Q: What chemical problem does this site on the DUF3783 domain-containing protein from Eubacteriales pose?

A: It mixes greasy side chains, which favor burial, with charged and polar groups, which need partners once water is displaced. A binder has to accommodate both, across helices, strands and loops. Every structure and binding effect discussed here is computed, and none is measured.

Q: The starting point is a helical minibinder of 84 residues, and all substitutions are in that chain.

Target: METVLLYQIKGTKTAVLLKPVLLKLGIRVRIVEPEQYLQSIGFLAGNKAFAESPEAYDGAGFDEPMMVMAGFSERKLDLFLTEMRRKKVPPIALKAIVTTQNQAWNSLQLYRELKEEHEKMKSYRK

Starting binder: SSDEEERARFFRRLSRLERRVAERAAEGAISRKQARKLIRIIRAIRRAKREGDRERVFELLERLALLLQKIAPDLLDIFRELLQ

The two are predicted to dock like this:
Amino acid sequence: METVLLYQIKGTKTAVLLKPVLLKLGIRVRIVEPEQYLQSIGFLAGNKAFAESPEAYDGAGFDEPMMVMAGFSERKLDLFLTEMRRKKVPPIALKAIVTTQNQAWNSLQLYRELKEEHEKMKSYRK
Amino acid sequence: SSDEEERARFFRRLSRLERRVAERAAEGAISRKQARKLIRIIRAIRRAKREGDRERVFELLERLALLLQKIAPDLLDIFRELLQ
């Protein structure tokens, strides 16, 4: 079952426009609050092999949205991204797919990695 | 100059990634269709970079990063080297 983990999206134009797309495509949504940032990505995505951590993060939330996609086939991923574009959902710069490697990471580690990659990719625009 | 060196390094690393994708297909680790999809994007990046189309390079790098995560996540280390 396809699941999307959404970070720092509440109250944004993106949240308003993304919701109908997720509903149309039958994609399950999980809003990840900062208190949950120390949980493994695998746990957040519903993988029962990953145990819930007792630690809660008490720092600031991320300073921009992040979207993590779990359980997507290539076809469903293409449909989702195409539908987001067709419905003019604002781009979410920090996007990832759950992998064997990153499902053991927590959201802080994933955010840091995606942010670094995105900034490096942006440098090729200049 | 260091700009010319960085550009040459980018193209060398992009070619390395393309070869590794082809190798994964030859080993049966990814399908031939998946390999063609990745190689098509890699070649488009090469073209865009040669043409100086910086916005297109950025868009294609984003697309490549996402597809590698889905299709061949073991190649992400090589992709990340490309970005350095």

If I introduce leucine 83 to phenylalanine, does predicted binding go down?

A: Yes, it drops. In the binder's fourth helix, Leu83 rests against the target's Lys120, Met121 and Tyr124. Phenylalanine loses Lys120, and the binder's Val57, Leu61 and Leu66 also give up contacts. The larger ring may disturb the surrounding fit, despite new salt bridges elsewhere. Leucine stays.

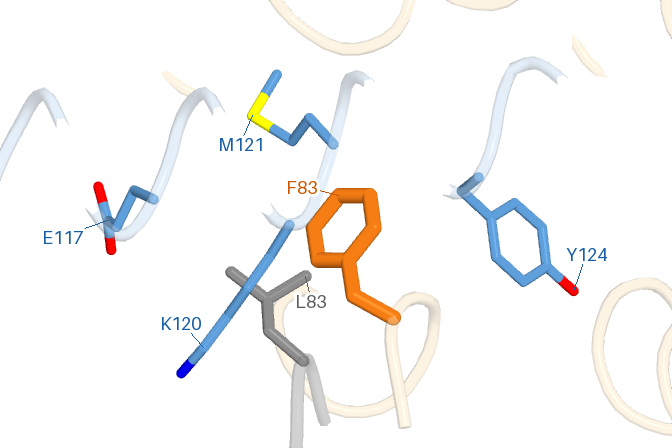
Leucine 83 to phenylalanine beside the target's Lys120, Met121 and Tyr124, with the old side chain gray, the new one orange and target residues blue. Here and below, any dashes link polar atoms that lie close in one sampled model; the text goes by what most predictions agree on, which may be fewer bonds.

Q: Do lysine 49 to isoleucine and arginine 54 to aspartate together weaken predicted binding?

A: No, it looks unaffected. Ile49, in the second helix, settles against the target's Tyr124, which lysine only grazes. In the third helix, Asp54 gives up arginine's packing and backbone hydrogen bond with the target's Lys126. It pairs with the target's Arg125, while the binder's Glu55 loses that salt bridge. The exchanges may cancel, and neither substitution is kept.

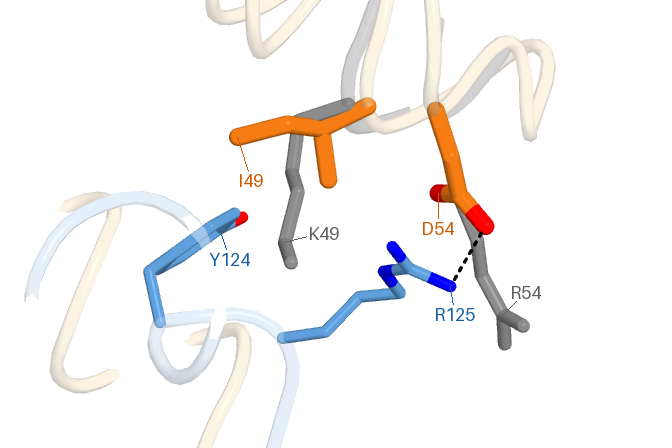
Arginine 54 to aspartate and lysine 49 to isoleucine, with the target's Tyr124 and Arg125.

Q: Is the proline 73 to glutamate variant predicted to bind more tightly than the best design so far?

A: Yes, far more tightly. Pro73, in the fourth helix, simply leans on the target's Thr99. Glutamate packs against both Thr99 and Thr100, and hydrogen bonds to Thr100 and the backbone at Thr100 and Gln101. A carboxylate can accept bonds from hydroxyls and backbone amides, which probably explains the gain. Glu73 is carried forward.

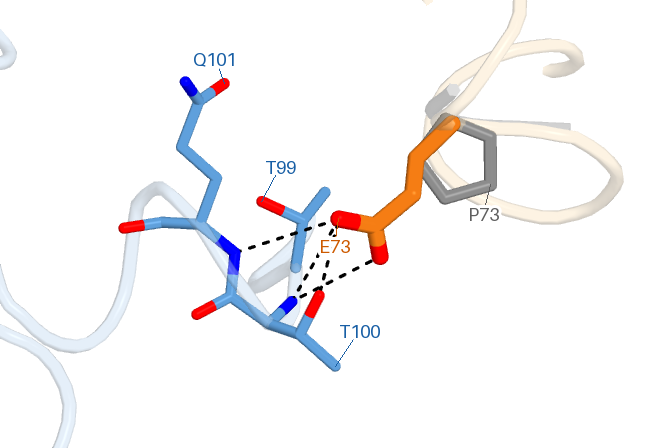
Proline 73 to glutamate, with the target's Thr99, Thr100 and Gln101.

Q: So if I introduce glutamate 51 to alanine, does computed binding go down?

A: No, it holds steady. Neither side chain at this second-helix position makes lasting contact with the target. The binder's Val57 slips off the target's Tyr124 without apparent cost. Alanine is not adopted.

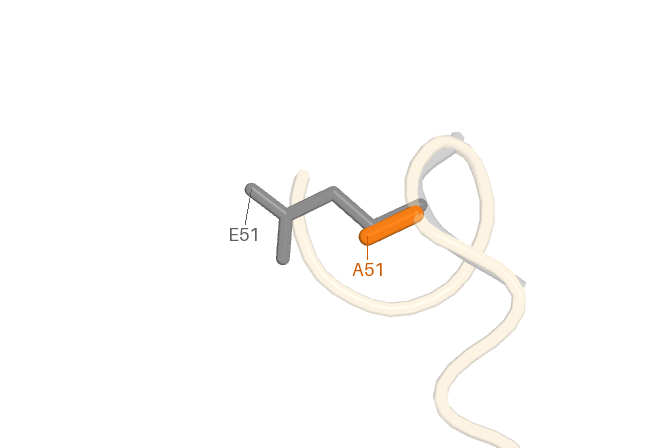
Glutamate 51 to alanine, with no target residue near enough to draw.

Q: Does leucine 61 to tyrosine weaken predicted binding?

A: Yes, greatly. Leu61, in the third helix, fits against the target's Met121 and Tyr124. With tyrosine, the binder has no reliable modelled placement, so its contacts cannot be read. A long, rigid ring may simply not fit here. Leucine remains.

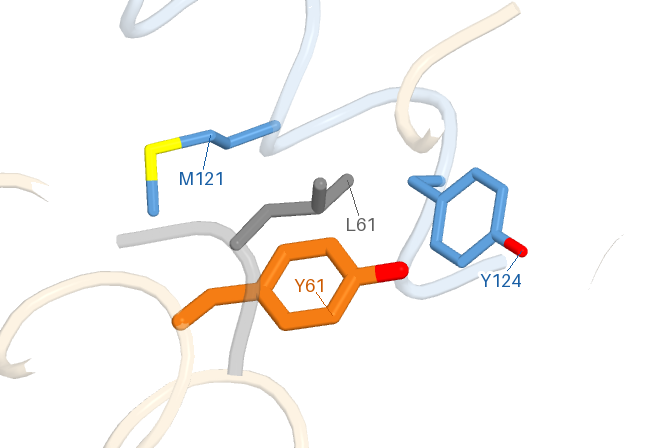
Leucine 61 to tyrosine, with the target's Met121 and Tyr124.

Q: With glutamate 4 to alanine and lysine 70 to isoleucine, is binding expected to be tighter than for the best design so far?

A: Yes, it is. Position 4, in the first helix, has no steady target contact either way. In the third helix, Lys70 hydrogen bonds to the backbone of the target's Phe72 and touches Ser73 and Glu74. Isoleucine trades that bond for packing on Phe72, Leu77 and Ile97, and the binder's Leu66 gains contacts too. Better hydrophobic burial is plausible, though neither substitution is assessed alone. Both are carried forward.

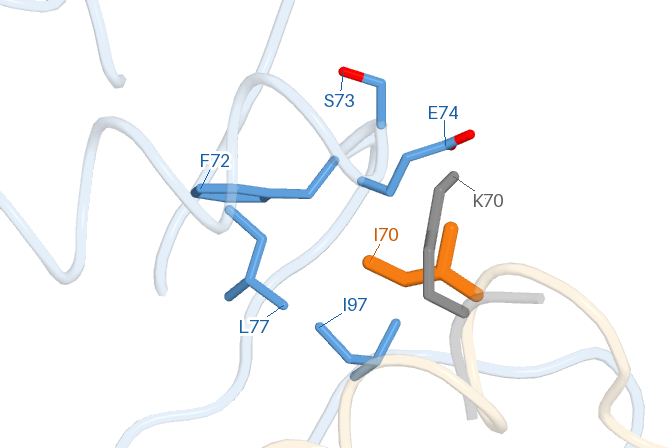
Lysine 70 to isoleucine, with the target's Phe72, Ser73, Glu74, Leu77 and Ile97.

Q: If I introduce phenylalanine 11 to methionine, does modelled binding fall?

A: No, it stays level. This first-helix position has no persistent target contact with either hydrophobic side chain, so the interface has little reason to respond. Phenylalanine is retained.

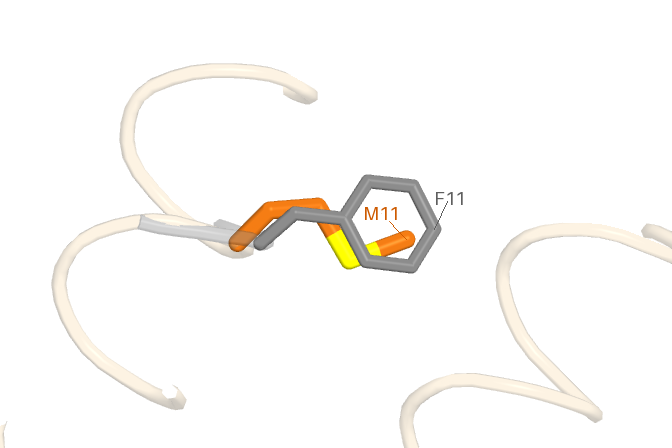
Phenylalanine 11 to methionine, with no target residue close enough to show.

Q: Do isoleucine 70 to proline and leucine 82 to isoleucine weaken predicted binding?

A: Yes, severely. Pro70 keeps only the target's Ile97, letting go of Phe72, Ser73, Glu74 and Leu77. Proline also lacks the amide hydrogen that helices rely on. Ile82, in the fourth helix, preserves leucine's backbone hydrogen bond to the target's Tyr124. Proline is the likelier cause, though the pair cannot be separated. Both are discarded.

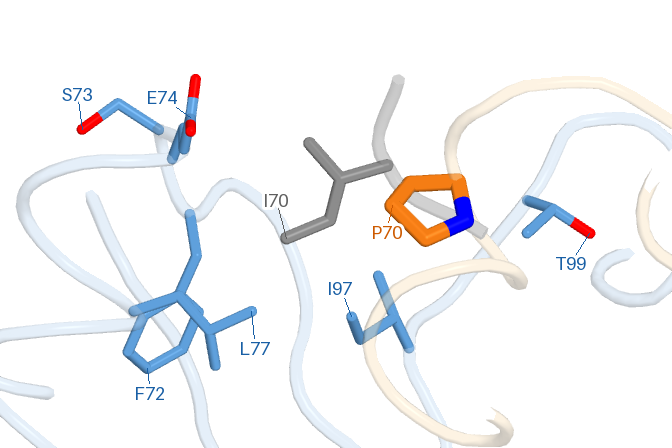
Isoleucine 70 to proline, with the target's Phe72, Ser73, Glu74, Leu77 and Ile97.

Q: Is the leucine 61 to glutamate candidate predicted to bind more tightly than the best design so far?

A: No, much more weakly. Glutamate hardly reaches the target's Met121 and Tyr124, where leucine packs, and the binder's Leu82 loses its bond to Tyr124. Taken with the tyrosine result, this suggests that the spot needs a nonpolar side chain of moderate size. Leu61 stays.

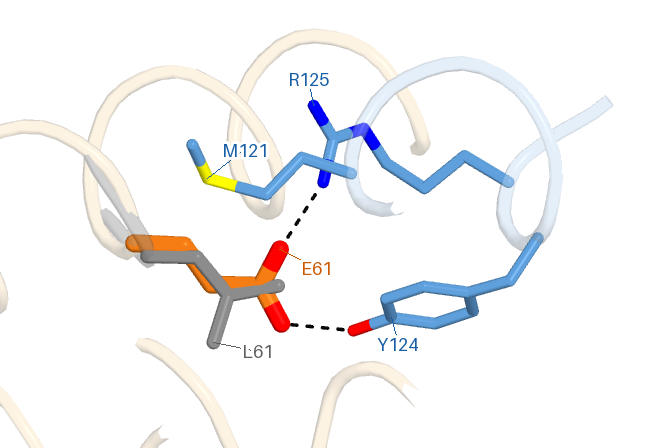
Leucine 61 to glutamate, with the target's Met121, Tyr124 and Arg125.

Q: So if I introduce leucine 66 to proline and glutamine 69 to aspartate, does predicted binding go down?

A: Yes, sharply. Both sit in the third helix. Leu66 lies against the target's Met69, Leu77, Lys95, Ala96 and Ile97, while the binder's Gln69 hydrogen bonds to the Ile97 backbone. The candidate has no trustworthy modelled position. Proline could distort the helix, and the shorter aspartate could miss that bond, but their shares are unknown. Neither is kept.

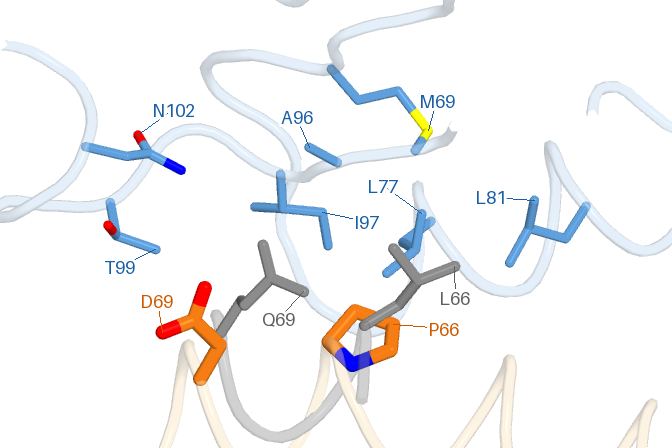
Leucine 66 to proline and glutamine 69 to aspartate, with target residues including Met69, Leu77, Ile97 and Thr99.

Q: Do phenylalanine 10 to tyrosine and glutamate 55 to phenylalanine weaken computed binding?

A: No, it looks unaffected. The first helix's Phe10 touches the target's Tyr124, and the third helix's Glu55 forms a salt bridge with the target's Arg125. Neither replacement holds a steady contact, and the binder's Arg54 leaves Arg125 and Lys126. These contacts may be dispensable, or a new salt bridge from the binder's Glu62 to the target's Lys95 may compensate. The pair is not adopted.

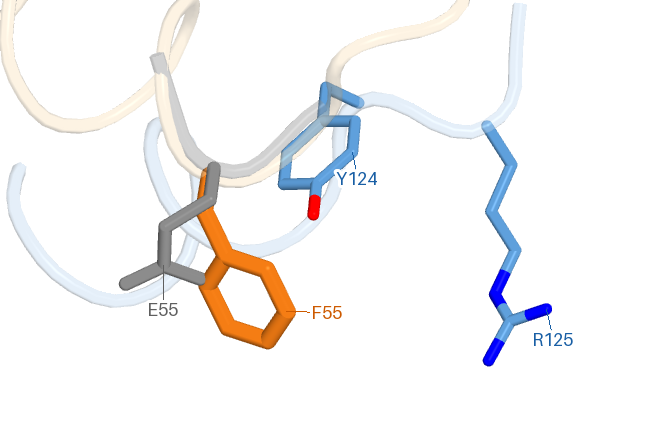
Glutamate 55 to phenylalanine, with the target's Tyr124 and Arg125.

Q: Is the alanine 65 to serine variant expected to bind more tightly than the best design so far?

A: No, binding is essentially unchanged. Ala65, in the third helix, only brushes the target's Glu117, and serine adds a hydrogen bond to it. That bond may merely replace one made with water. Alanine stays.

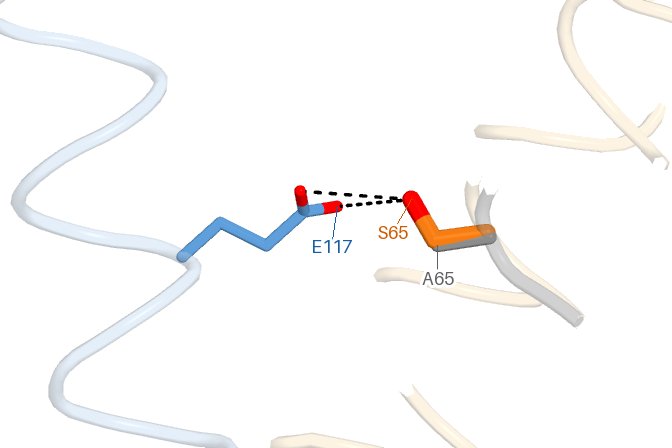
Alanine 65 to serine, with the target's Glu117.

Q: If I introduce glutamine at position 55, glutamate 55 to glutamine on its own, does predicted binding go down?

A: No, it holds steady. Glutamine lies against the target's Arg125 but cannot form glutamate's salt bridge. As the earlier phenylalanine candidate suggests, this charge pair seems to contribute little. Glu55 remains.

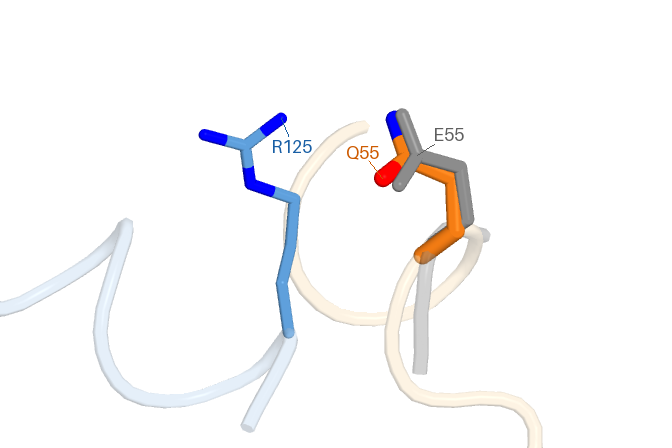
Glutamate 55 to glutamine, with the target's Arg125.

Q: Do leucine 66 to phenylalanine and leucine 82 to glutamine weaken modelled binding?

A: Yes, by a wide margin. Phe66 gains the target's Leu81 and loses Ala96, while Gln82 keeps the backbone bond to the target's Tyr124. The binder's Leu61 and Glu62 come off the target's Met121, and its Ile70 comes off Phe72. The ring may wedge the surfaces apart, or glutamine may unsettle the binder's own packing. Both leucines stay.

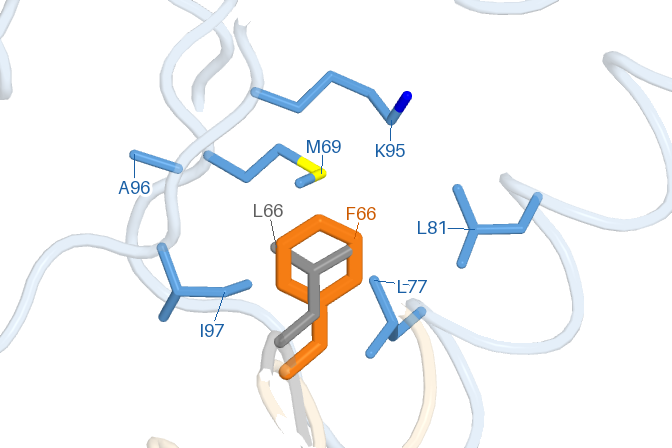
Leucine 66 to phenylalanine, with the target's Met69, Leu77, Leu81, Lys95, Ala96 and Ile97.

Q: Is the glutamine 84 to tyrosine candidate predicted to bind more tightly than the best design so far?

A: No, about equally. At the binder's tail, tyrosine packs against the target's Lys120, which glutamine scarcely meets, and the binder's Arg80 gains a salt bridge to the target's Glu113. Contacts at a chain end may be too mobile to add much. Tyrosine is not kept.

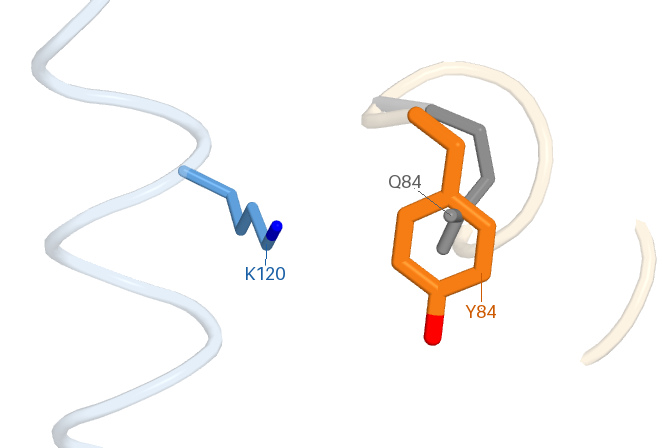
Glutamine 84 to tyrosine, with the target's Lys120.

Q: So if I introduce glutamate 73 to proline, does computed binding go down?

A: Yes, it drops. Restoring the starting residue removes the packing and hydrogen bonds along the target's Thr99, Thr100 and Gln101, and proline makes no stable contact in exchange. This supports the idea that those polar bonds matter. Glu73 is retained.

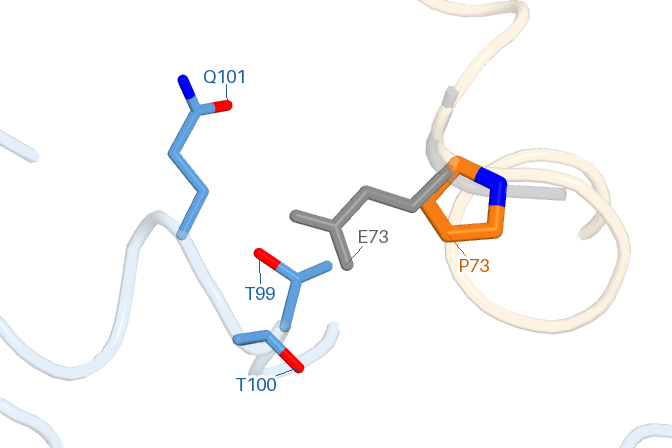
Glutamate 73 to proline, with the target's Thr99, Thr100 and Gln101.

Q: Does arginine 63 to tyrosine weaken predicted binding?

A: No, it strengthens it. Arg63, in the third helix, forms a salt bridge with the target's Asp78. Tyrosine hydrogen bonds to that aspartate instead, and packs against both it and the target's Leu81. It probably suits this mixed patch by satisfying the acid while covering a greasy neighbor. Tyr63 is carried forward.

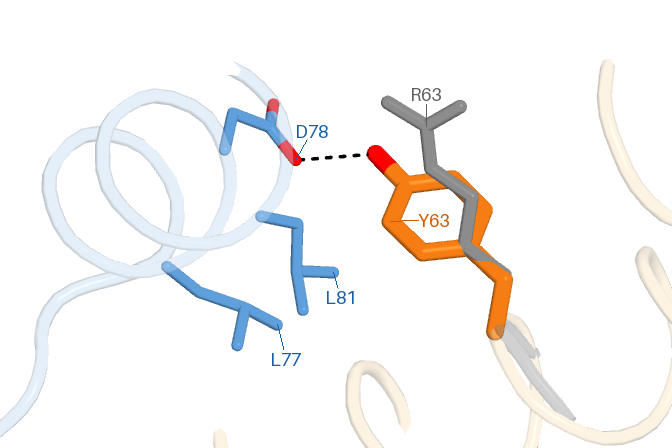
Arginine 63 to tyrosine, with the target's Leu77, Asp78 and Leu81.

Q: With leucine 67 to valine and glutamine 84 to tyrosine, is predicted binding tighter than for the best design so far?

A: No, it is essentially unchanged. Leu67, in the third helix, only skims the target's Glu74 and Leu77, and valine just skims Leu77, so there seems little to lose. Tyr84 again lies on the target's Lys120 without evident benefit. Neither is adopted.

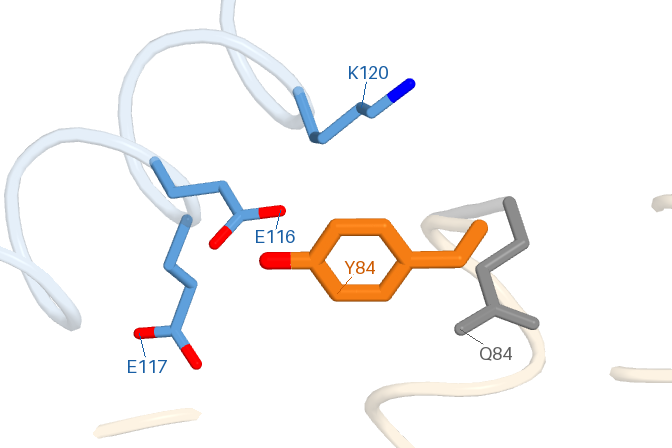
Glutamine 84 to tyrosine, with the target's Glu116, Glu117 and Lys120.

Q: Which design is best overall?

A: The one combining glutamate 4 to alanine, arginine 63 to tyrosine, lysine 70 to isoleucine and proline 73 to glutamate. It is predicted to bind far better than the start, with a confidently modelled interface.

Final binder: SSDAEERARFFRRLSRLERRVAERAAEGAISRKQARKLIRIIRAIRRAKREGDRERVFELLEYLALLLQIIAEDLLDIFRELLQ

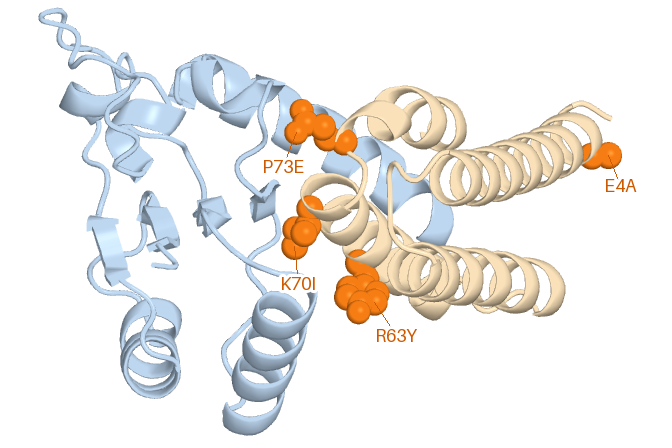
The final complex, with the target pale blue, the binder pale orange and side chains that differ from the start as orange spheres.

Q: What does this target want from a binder?

A: The predictions favor medium-sized hydrophobic side chains on its greasy patches. Binder Leu61 and Leu83 cover the region around the target's Met121, while Leu66 and Ile70 meet the target's Leu77 and Ile97, although evidence for those last positions comes from paired substitutions.

They also favor well-placed polar groups: glutamate at binder position 73 for the target's Thr99 to Gln101, and tyrosine at 63 for its Asp78 and Leu81. The binder's Phe58 and Gln69 keep their contacts, but neither is varied alone.

Added contacts at binder positions 65 and 84, and the charge at 55, make little predicted difference. The predictions argue against a bulky ring or an acid at 61, phenylalanine at 83 and proline at 73, and less certainly against a ring at 66 or proline at 66 or 70.